# Side-chain requirements of a minibinder for a Barstar domain-containing protein

A binder for this site has to cover exposed aromatic and aliphatic side chains while accommodating the charged groups beside them. Burying nonpolar surface is generally favorable, but taking water from a carboxylate or an arginine is costly unless a polar partner replaces it. The target is a Barstar (barnase inhibitor) domain-containing protein from Roseobacteraceae, and the binder has 65 residues. All complexes described here are computer models, and the binding outcomes are predicted from them rather than measured.

Target sequence: MPGHFKVYAEHRLAFLKFSGAAHIDDCFEIVSALIASPEWCSEYAIFIDNSGVTTYTGDFEDLQRFCGHLTDTGAFENPRMDVVYYAPSDLSFGIARMTQQVLGPRFPFRIHVYRDAGPALAKLGLEGTDLAKCSTFA

Starting binder sequence: GTEEGKEEFLELKGGKIYFVPVMLQFFNKAKSEAEQREVLEIGAKAFLDEDDYEEFIEYDDDLDV

In silico complex, binder last:
């Protein structure tokens, strides 16, 4: 399983990390587990660490199907939600930017994509926190 | 046919769009010409600045057959 999540209620944050060979079904599986978690709140920001992703095995139709699955959940209707991608490699950045363009017209939340962890954390006010120093970003 | 025309267009814009590995993957795996066009348009929105995007739209219309 290339992905996992942890909810940091003290930071009003869901942290998702993907690594290895990613496929969109794995992404949806992790998202489904997140929204089923009793700790999850739709008011929380989402930080997505894609720094460990080395390959992507899906196609564009898979990305569009993912978008449809997210719509079906009903969990992502908060216009004040921020979703931040940390995506330092050309591959991870490309996936995040394509995802941003596919999801943007269909959802009210805001997506931000950064190649550097510092600015990504700063977007959510997390600079200088224990989260910024812990293994969740290694 | 259209693959050669799209390859030439990619050389004009590919230095900015198709240096991103996922764009080549999505384009090559596309199951229809309509999907190829959508991949290119989405990629252009994601990776081109405003001037290059306006030029892309002009060339993308020429690639429609």

The starting binder meets the target mainly through helices 2 and 3. On helix 2, Val22 rests against target Gly94 and Ile95, and Phe26 lies among target Tyr56, Asp59, Phe60, Leu63 and Met98. On helix 3, Glu38, Val39 and Ile42 surround target Phe60. Each trial mutates the reference, meaning the best binder so far, and is compared with it.

## The nonpolar center under helices 2 and 3

Trial 1 combines Gln25Val, Phe26His, Glu35Val and Ala46Trp, and scores far below the reference. Valine cannot make the side-chain hydrogen bonds from Gln25 to the backbone of target Tyr56 and Gly58. Histidine is more polar than Phe26, and tryptophan adds bulk where Ala46 meets target Arg97. The variant has no reliable modeled placement, so these explanations are inferred from the old contacts.

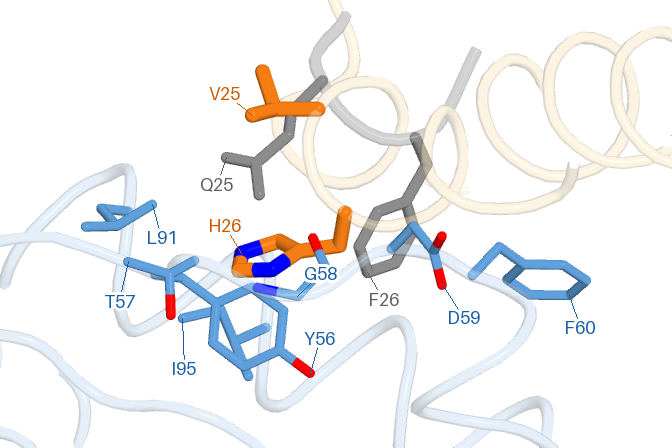
Phe26His and Gln25Val are overlaid on the reference pose near target Tyr56, Gly58 and Phe60, with old side chains gray, new ones orange and target residues blue. Throughout, dashed lines are the polar contacts of just the one model drawn; the text goes by what most predictions agree on, which may be fewer bonds.

In trial 2, Val22Leu is predicted to be harmful. Val22 fits against target Gly94 and Ile95, where the glycine lets it approach the helix closely. Leucine may be too long for that space, although its own contacts are uncertain.

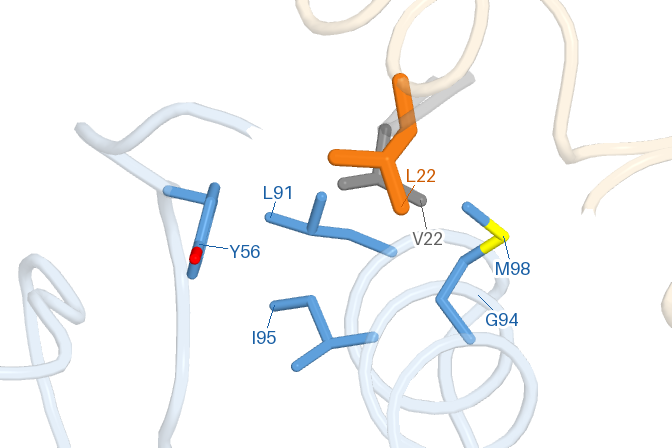
Val22Leu is shown with target Tyr56, Gly94, Ile95 and Met98.

Trial 3 pairs Val22Lys with Phe26Lys and comes out far behind in the prediction. Two nonpolar side chains facing target Ile95, Leu63 and Met98 become charged, and no dependable complex emerges. The cost of burying those charges is a likely cause.

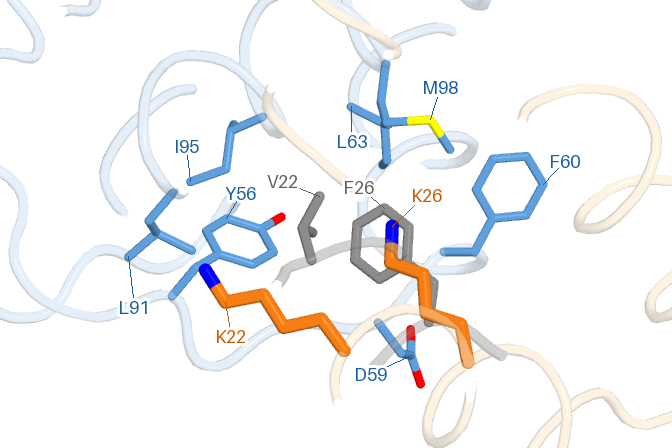
Phe26Lys and Val22Lys are overlaid on the reference pose beside target Phe60, Leu63, Ile95 and Met98.

With Pro21Arg, Lys29Gly, Val39Ile and Ile42Phe, trial 4 scores far below the reference. Val39 and Ile42 already touch target Phe60, so enlarging both may crowd it. Glycine removes the side chain lying against target Asp59, and arginine replaces the proline beside target Asp90. The binder's position is uncertain, and the four effects cannot be separated.

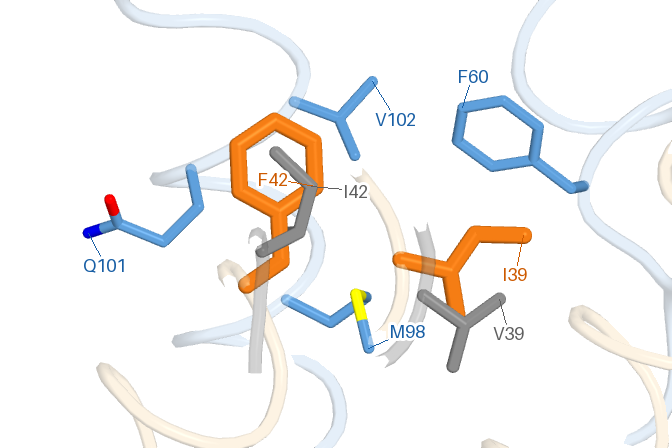
Ile42Phe and Val39Ile appear with target Phe60, Met98, Gln101 and Val102.

Trial 5 introduces Gly1Met, Pro21Glu, Lys29Gly and Gly43Ala, a set predicted to be very harmful. Gly1 has no persistent target contact, and Gly43 only grazes target Met98. The model does not settle on a placement, but glutamate could repel target Asp90, while glycine at position 29 could loosen helix 2 and give up its contact with target Asp59.

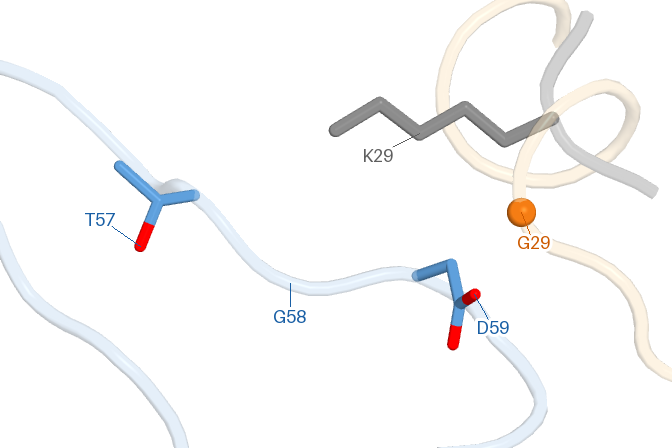
Lys29Gly is overlaid on the reference pose next to target Thr57, Gly58 and Asp59.

## The polar rim and the adjoining core

In trial 6, Lys16Asn comes out behind in the prediction. Neither lysine nor asparagine at this loop position keeps a contact with the target, so the contacts do not explain the result.

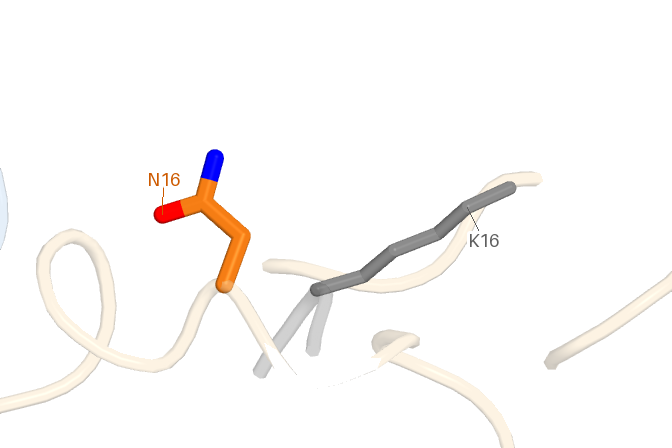
Lys16Asn is shown with the old binder overlaid on the new pose and no target residue close enough to draw.

Val20Ile, Phe26Val, Lys29Asn and Glu35Gln together score far below the reference in trial 7. Valine probably cannot fill the space that the Phe26 ring occupies between target Tyr56, Phe60 and Met98. The other mutations lie near target Gly94, Asp59 and Glu61, respectively, and without a trustworthy complex none can be excluded as a cause.

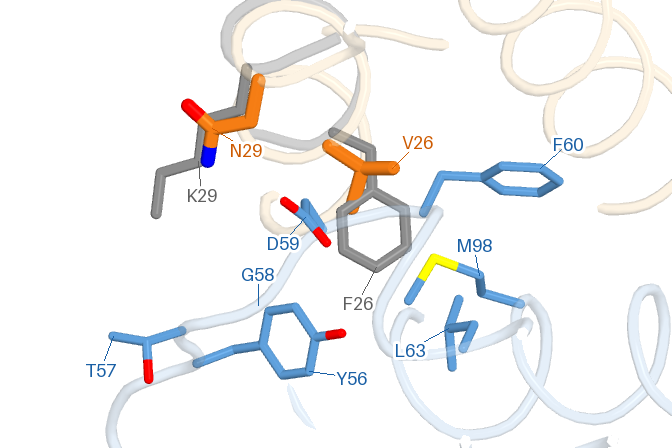
Phe26Val and Lys29Asn are shown among target Tyr56, Asp59, Phe60 and Met98.

Trial 8, Glu38Ala, is predicted to be harmful. Glu38 lies against target Phe60 and hydrogen-bonds to target Gln64. Alanine offers less surface and no side-chain acceptor, so either loss may matter, though the variant's geometry is unresolved.

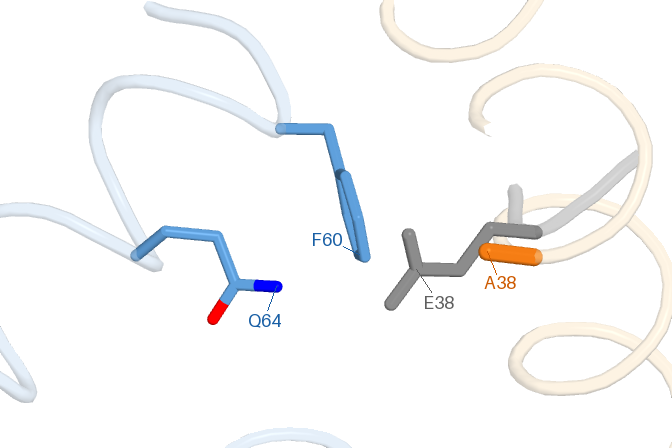
Glu38Ala appears beside target Phe60 and Gln64.

Trial 9 makes Pro21Phe, Val39Phe, Ile42Val and Gly43Ile, and comes out far behind in the prediction. Three mutations add bulk near target Asp90, Phe60 and Met98, while Ile42Val shortens a side chain touching target Phe60, Met98 and Gln101. The binder cannot be placed reliably. A poorer match of shapes is plausible, since all four replacements are nonpolar.

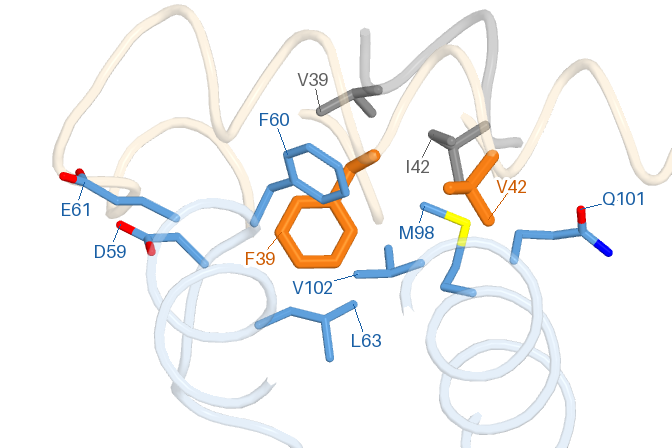
Ile42Val and Val39Phe are overlaid on the reference pose near target Phe60, Met98 and Gln101.

In trial 10, the combination of Val22Ile, Phe26Ile, Lys31Tyr and Glu38Ser scores far below the reference. It enlarges Val22, removes the central ring, and replaces both the lysine paired with target Glu61 and the glutamate bonded to target Gln64. Any of these could contribute, and the new contacts remain undetermined.

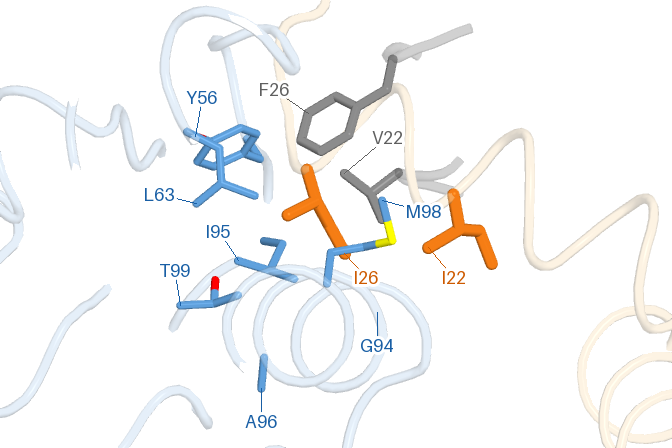
Phe26Ile and Val22Ile are overlaid on the reference pose with target Tyr56, Gly94, Ile95 and Met98.

Tyr18Ala, in trial 11, comes out behind in the prediction. Tyr18 has no lasting target contact in the reference, yet the alanine variant lacks a well-defined binding mode. The contacts offer no explanation.

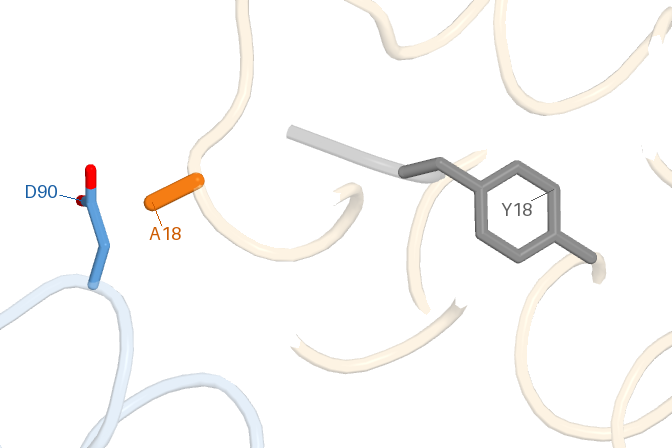
Tyr18Ala is overlaid on the reference pose near target Asp90.

Trial 12 combines Gln25Tyr, Phe26Tyr, Lys31Glu and Val39Ala, and is predicted to be very harmful. Reversing the charge of Lys31 could turn its salt bridge with target Glu61 into repulsion. The set also removes the Gln25 amide, adds a hydroxyl to the central ring and trims a side chain touching target Phe60. No reliable complex is available to distinguish these effects.

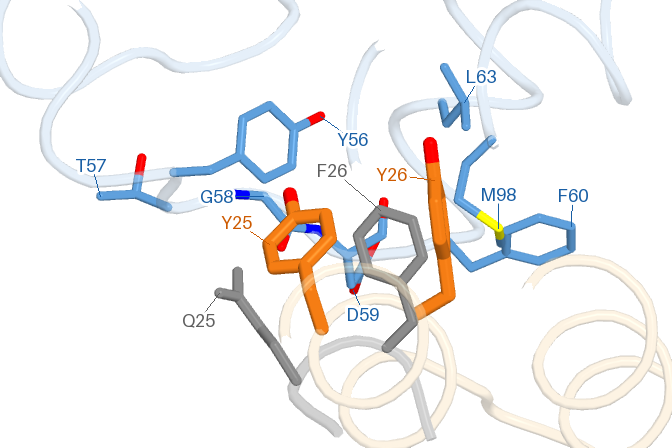
Phe26Tyr and Gln25Tyr are overlaid on the reference pose beside target Tyr56, Gly58 and Phe60.

In trial 13, Lys31Leu scores far below the reference. Leucine cannot form the salt bridge with target Glu61, and the binder's placement becomes uncertain. This single mutation suggests that the positive charge matters, perhaps partly because it offsets binder Glu35, which also lies near target Glu61.

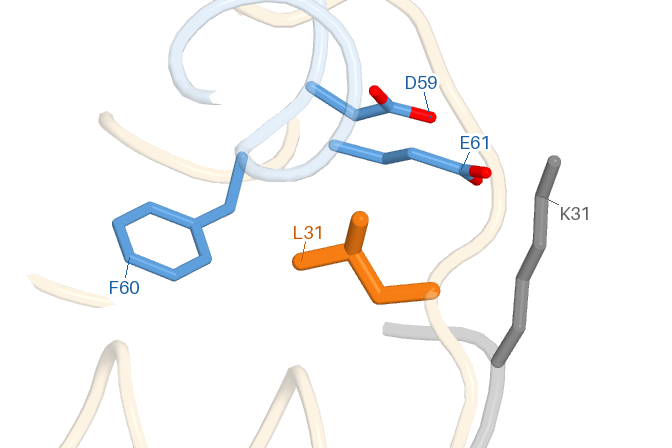
Lys31Leu is overlaid on the reference pose with target Asp59, Phe60 and Glu61.

## Helix 2 and the loop before it

Trial 14 pairs Lys16Asn with Phe19Glu and scores far above the reference, so both mutations are carried forward. Neither original residue has a stable target contact. Asn16 now hydrogen-bonds to target Asp90, while Glu19 forms a salt bridge with target Arg115 and lies against target Phe93 and Asp90, despite sharing the charge of the latter.

Elsewhere, binder Tyr18 reaches target Asp90, Glu35 reaches target Phe60, and Val22 exchanges target Gly94 for Tyr56. The hydrogen bonds from Gln25 to target Tyr56 and from Glu38 to target Gln64 are lost. Because Lys16Asn alone is unfavorable in trial 6, the gain depends on Glu19, plausibly through its salt bridge. Whether Glu19 also needs Asn16 is untested.

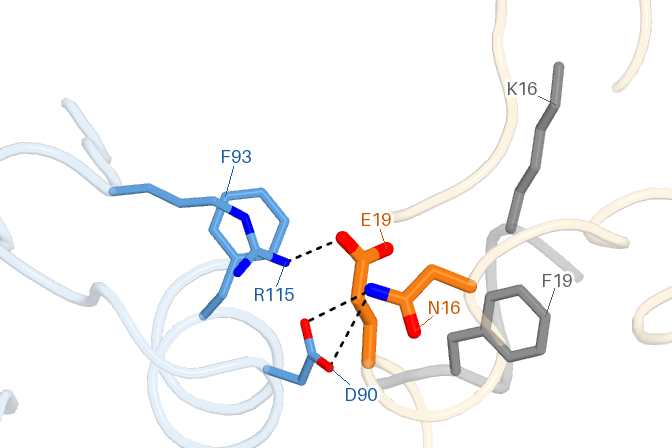
Phe19Glu and Lys16Asn are shown with target Asp90, Phe93 and Arg115, with the old binder overlaid on the new pose.

Trial 15 adds Tyr18Gln, Val22Phe, Glu38Phe and Val39Glu, and comes out far behind the new reference in the prediction. Phenylalanine may overfill the Val22 site between target Tyr56 and Ile95, and Glu39 would put a charge against target Phe60. The other two mutations replace side chains touching target Asp90 and Phe60. The modeled arrangement is too uncertain to confirm any cause.

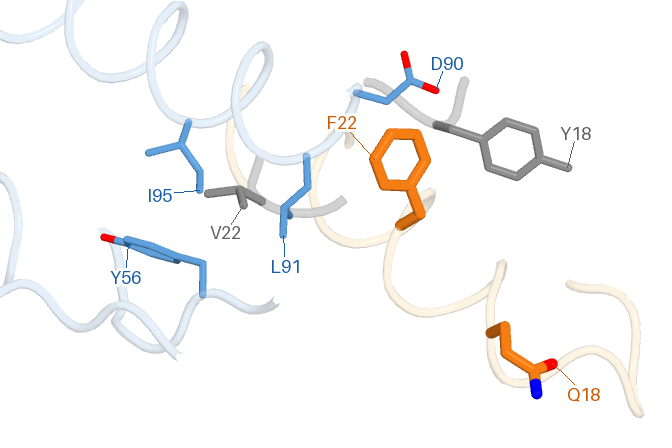
Val22Phe and Tyr18Gln are overlaid on the reference pose near target Tyr56, Asp90 and Ile95.

In trial 16, Tyr18Ala, Pro21Gln, Phe26Tyr and Lys29Asn come out ahead in the prediction, and all four enter the reference. Tyr26 keeps the contacts of phenylalanine, adds one with target Gly58 and hydrogen-bonds to target Tyr56. Asn29 stays against target Asp59 and gains a hydrogen bond to it. Gln21 touches target Leu91, whereas Pro21 has no regular partner in the preceding reference. Ala18 retains contact with target Asp90, and binder Phe47 gains target Phe93.

The added hydrogen bonds are a plausible source of the gain, but no mutation is isolated. Tyr18Ala is unfavorable alone in trial 11, and Lys29Asn and Phe26Tyr belong to unfavorable sets in trials 7 and 12, so the surrounding sequence appears to matter.

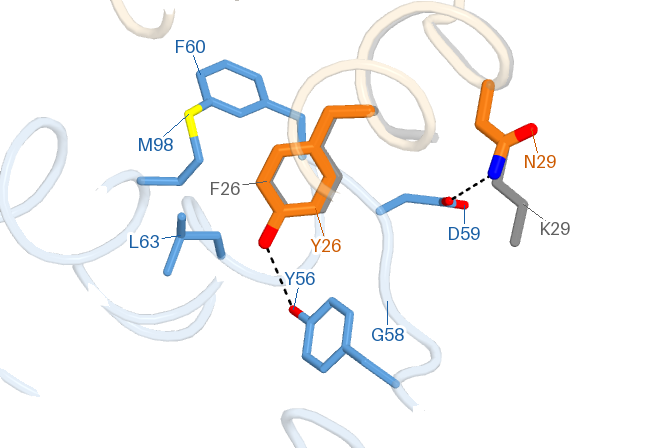
Phe26Tyr and Lys29Asn appear among target Tyr56, Gly58, Asp59 and Phe60.

## Helix 4, beyond the contact surface

In trial 17, Asp60Leu is predicted to be helpful and is retained. This binder position lies in helix 4, and neither side chain makes a sustained target contact. An effect on the binder's own fold or net charge is conceivable, but the contacts do not account for the gain.

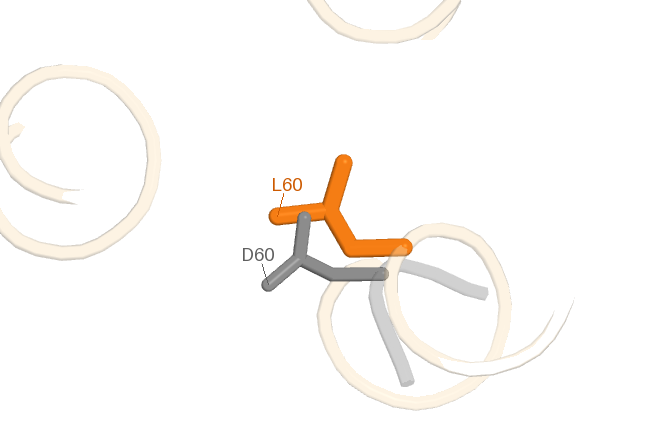
Binder mutation Asp60Leu is shown with no target residue close enough to draw.

## What the predictions favor at this interface

The best design is the product of trial 17, which scores far above the start and has a confidently modeled interface. It carries Lys16Asn, Tyr18Ala, Phe19Glu, Pro21Gln, Phe26Tyr, Lys29Asn and Asp60Leu.

Final binder sequence: GTEEGKEEFLELKGGNIAEVQVMLQYFNNAKSEAEQREVLEIGAKAFLDEDDYEEFIEYLDDLDV

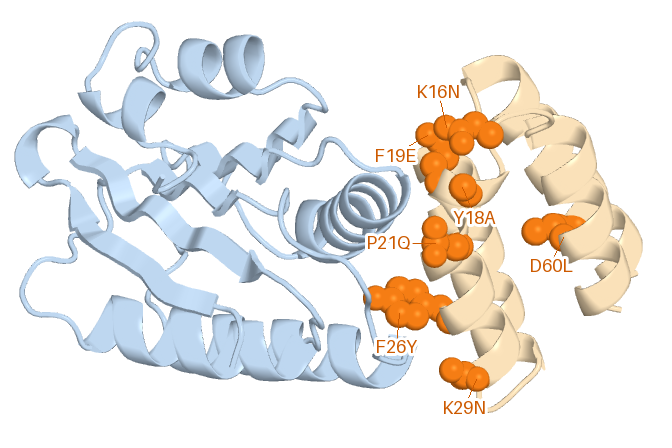
The whole final complex is shown with the target pale blue, the binder pale orange and the side chains that differ from the start as orange spheres.

At the center, the predictions favor an aromatic ring at binder position 26, where tyrosine can also hydrogen-bond to target Tyr56, and a compact valine at position 22 against target Gly94 and Ile95. Binder Glu38, Val39 and Ile42 cover target Phe60, although positions 26, 39 and 42 are tested only in combinations. Binder Met23 and Phe47 cover target Met98 and are never varied.

Around this center, the favored side chains match specific polar partners. Binder Lys31 pairs with target Glu61 on one side. On the other, Glu19 pairs with target Arg115, accompanied by Asn16 on target Asp90. The amides of binder Gln25 and Asn29 supply hydrogen bonds to the backbone of target Gly58 and to target Asp59, respectively.

The single mutations argue against replacing Lys31 with a nonpolar residue, lengthening Val22 or cutting Glu38 back to alanine. The combined mutations suggest, less directly, avoiding charge in the nonpolar center, loss of the ring at position 26 and extra bulk around target Phe60.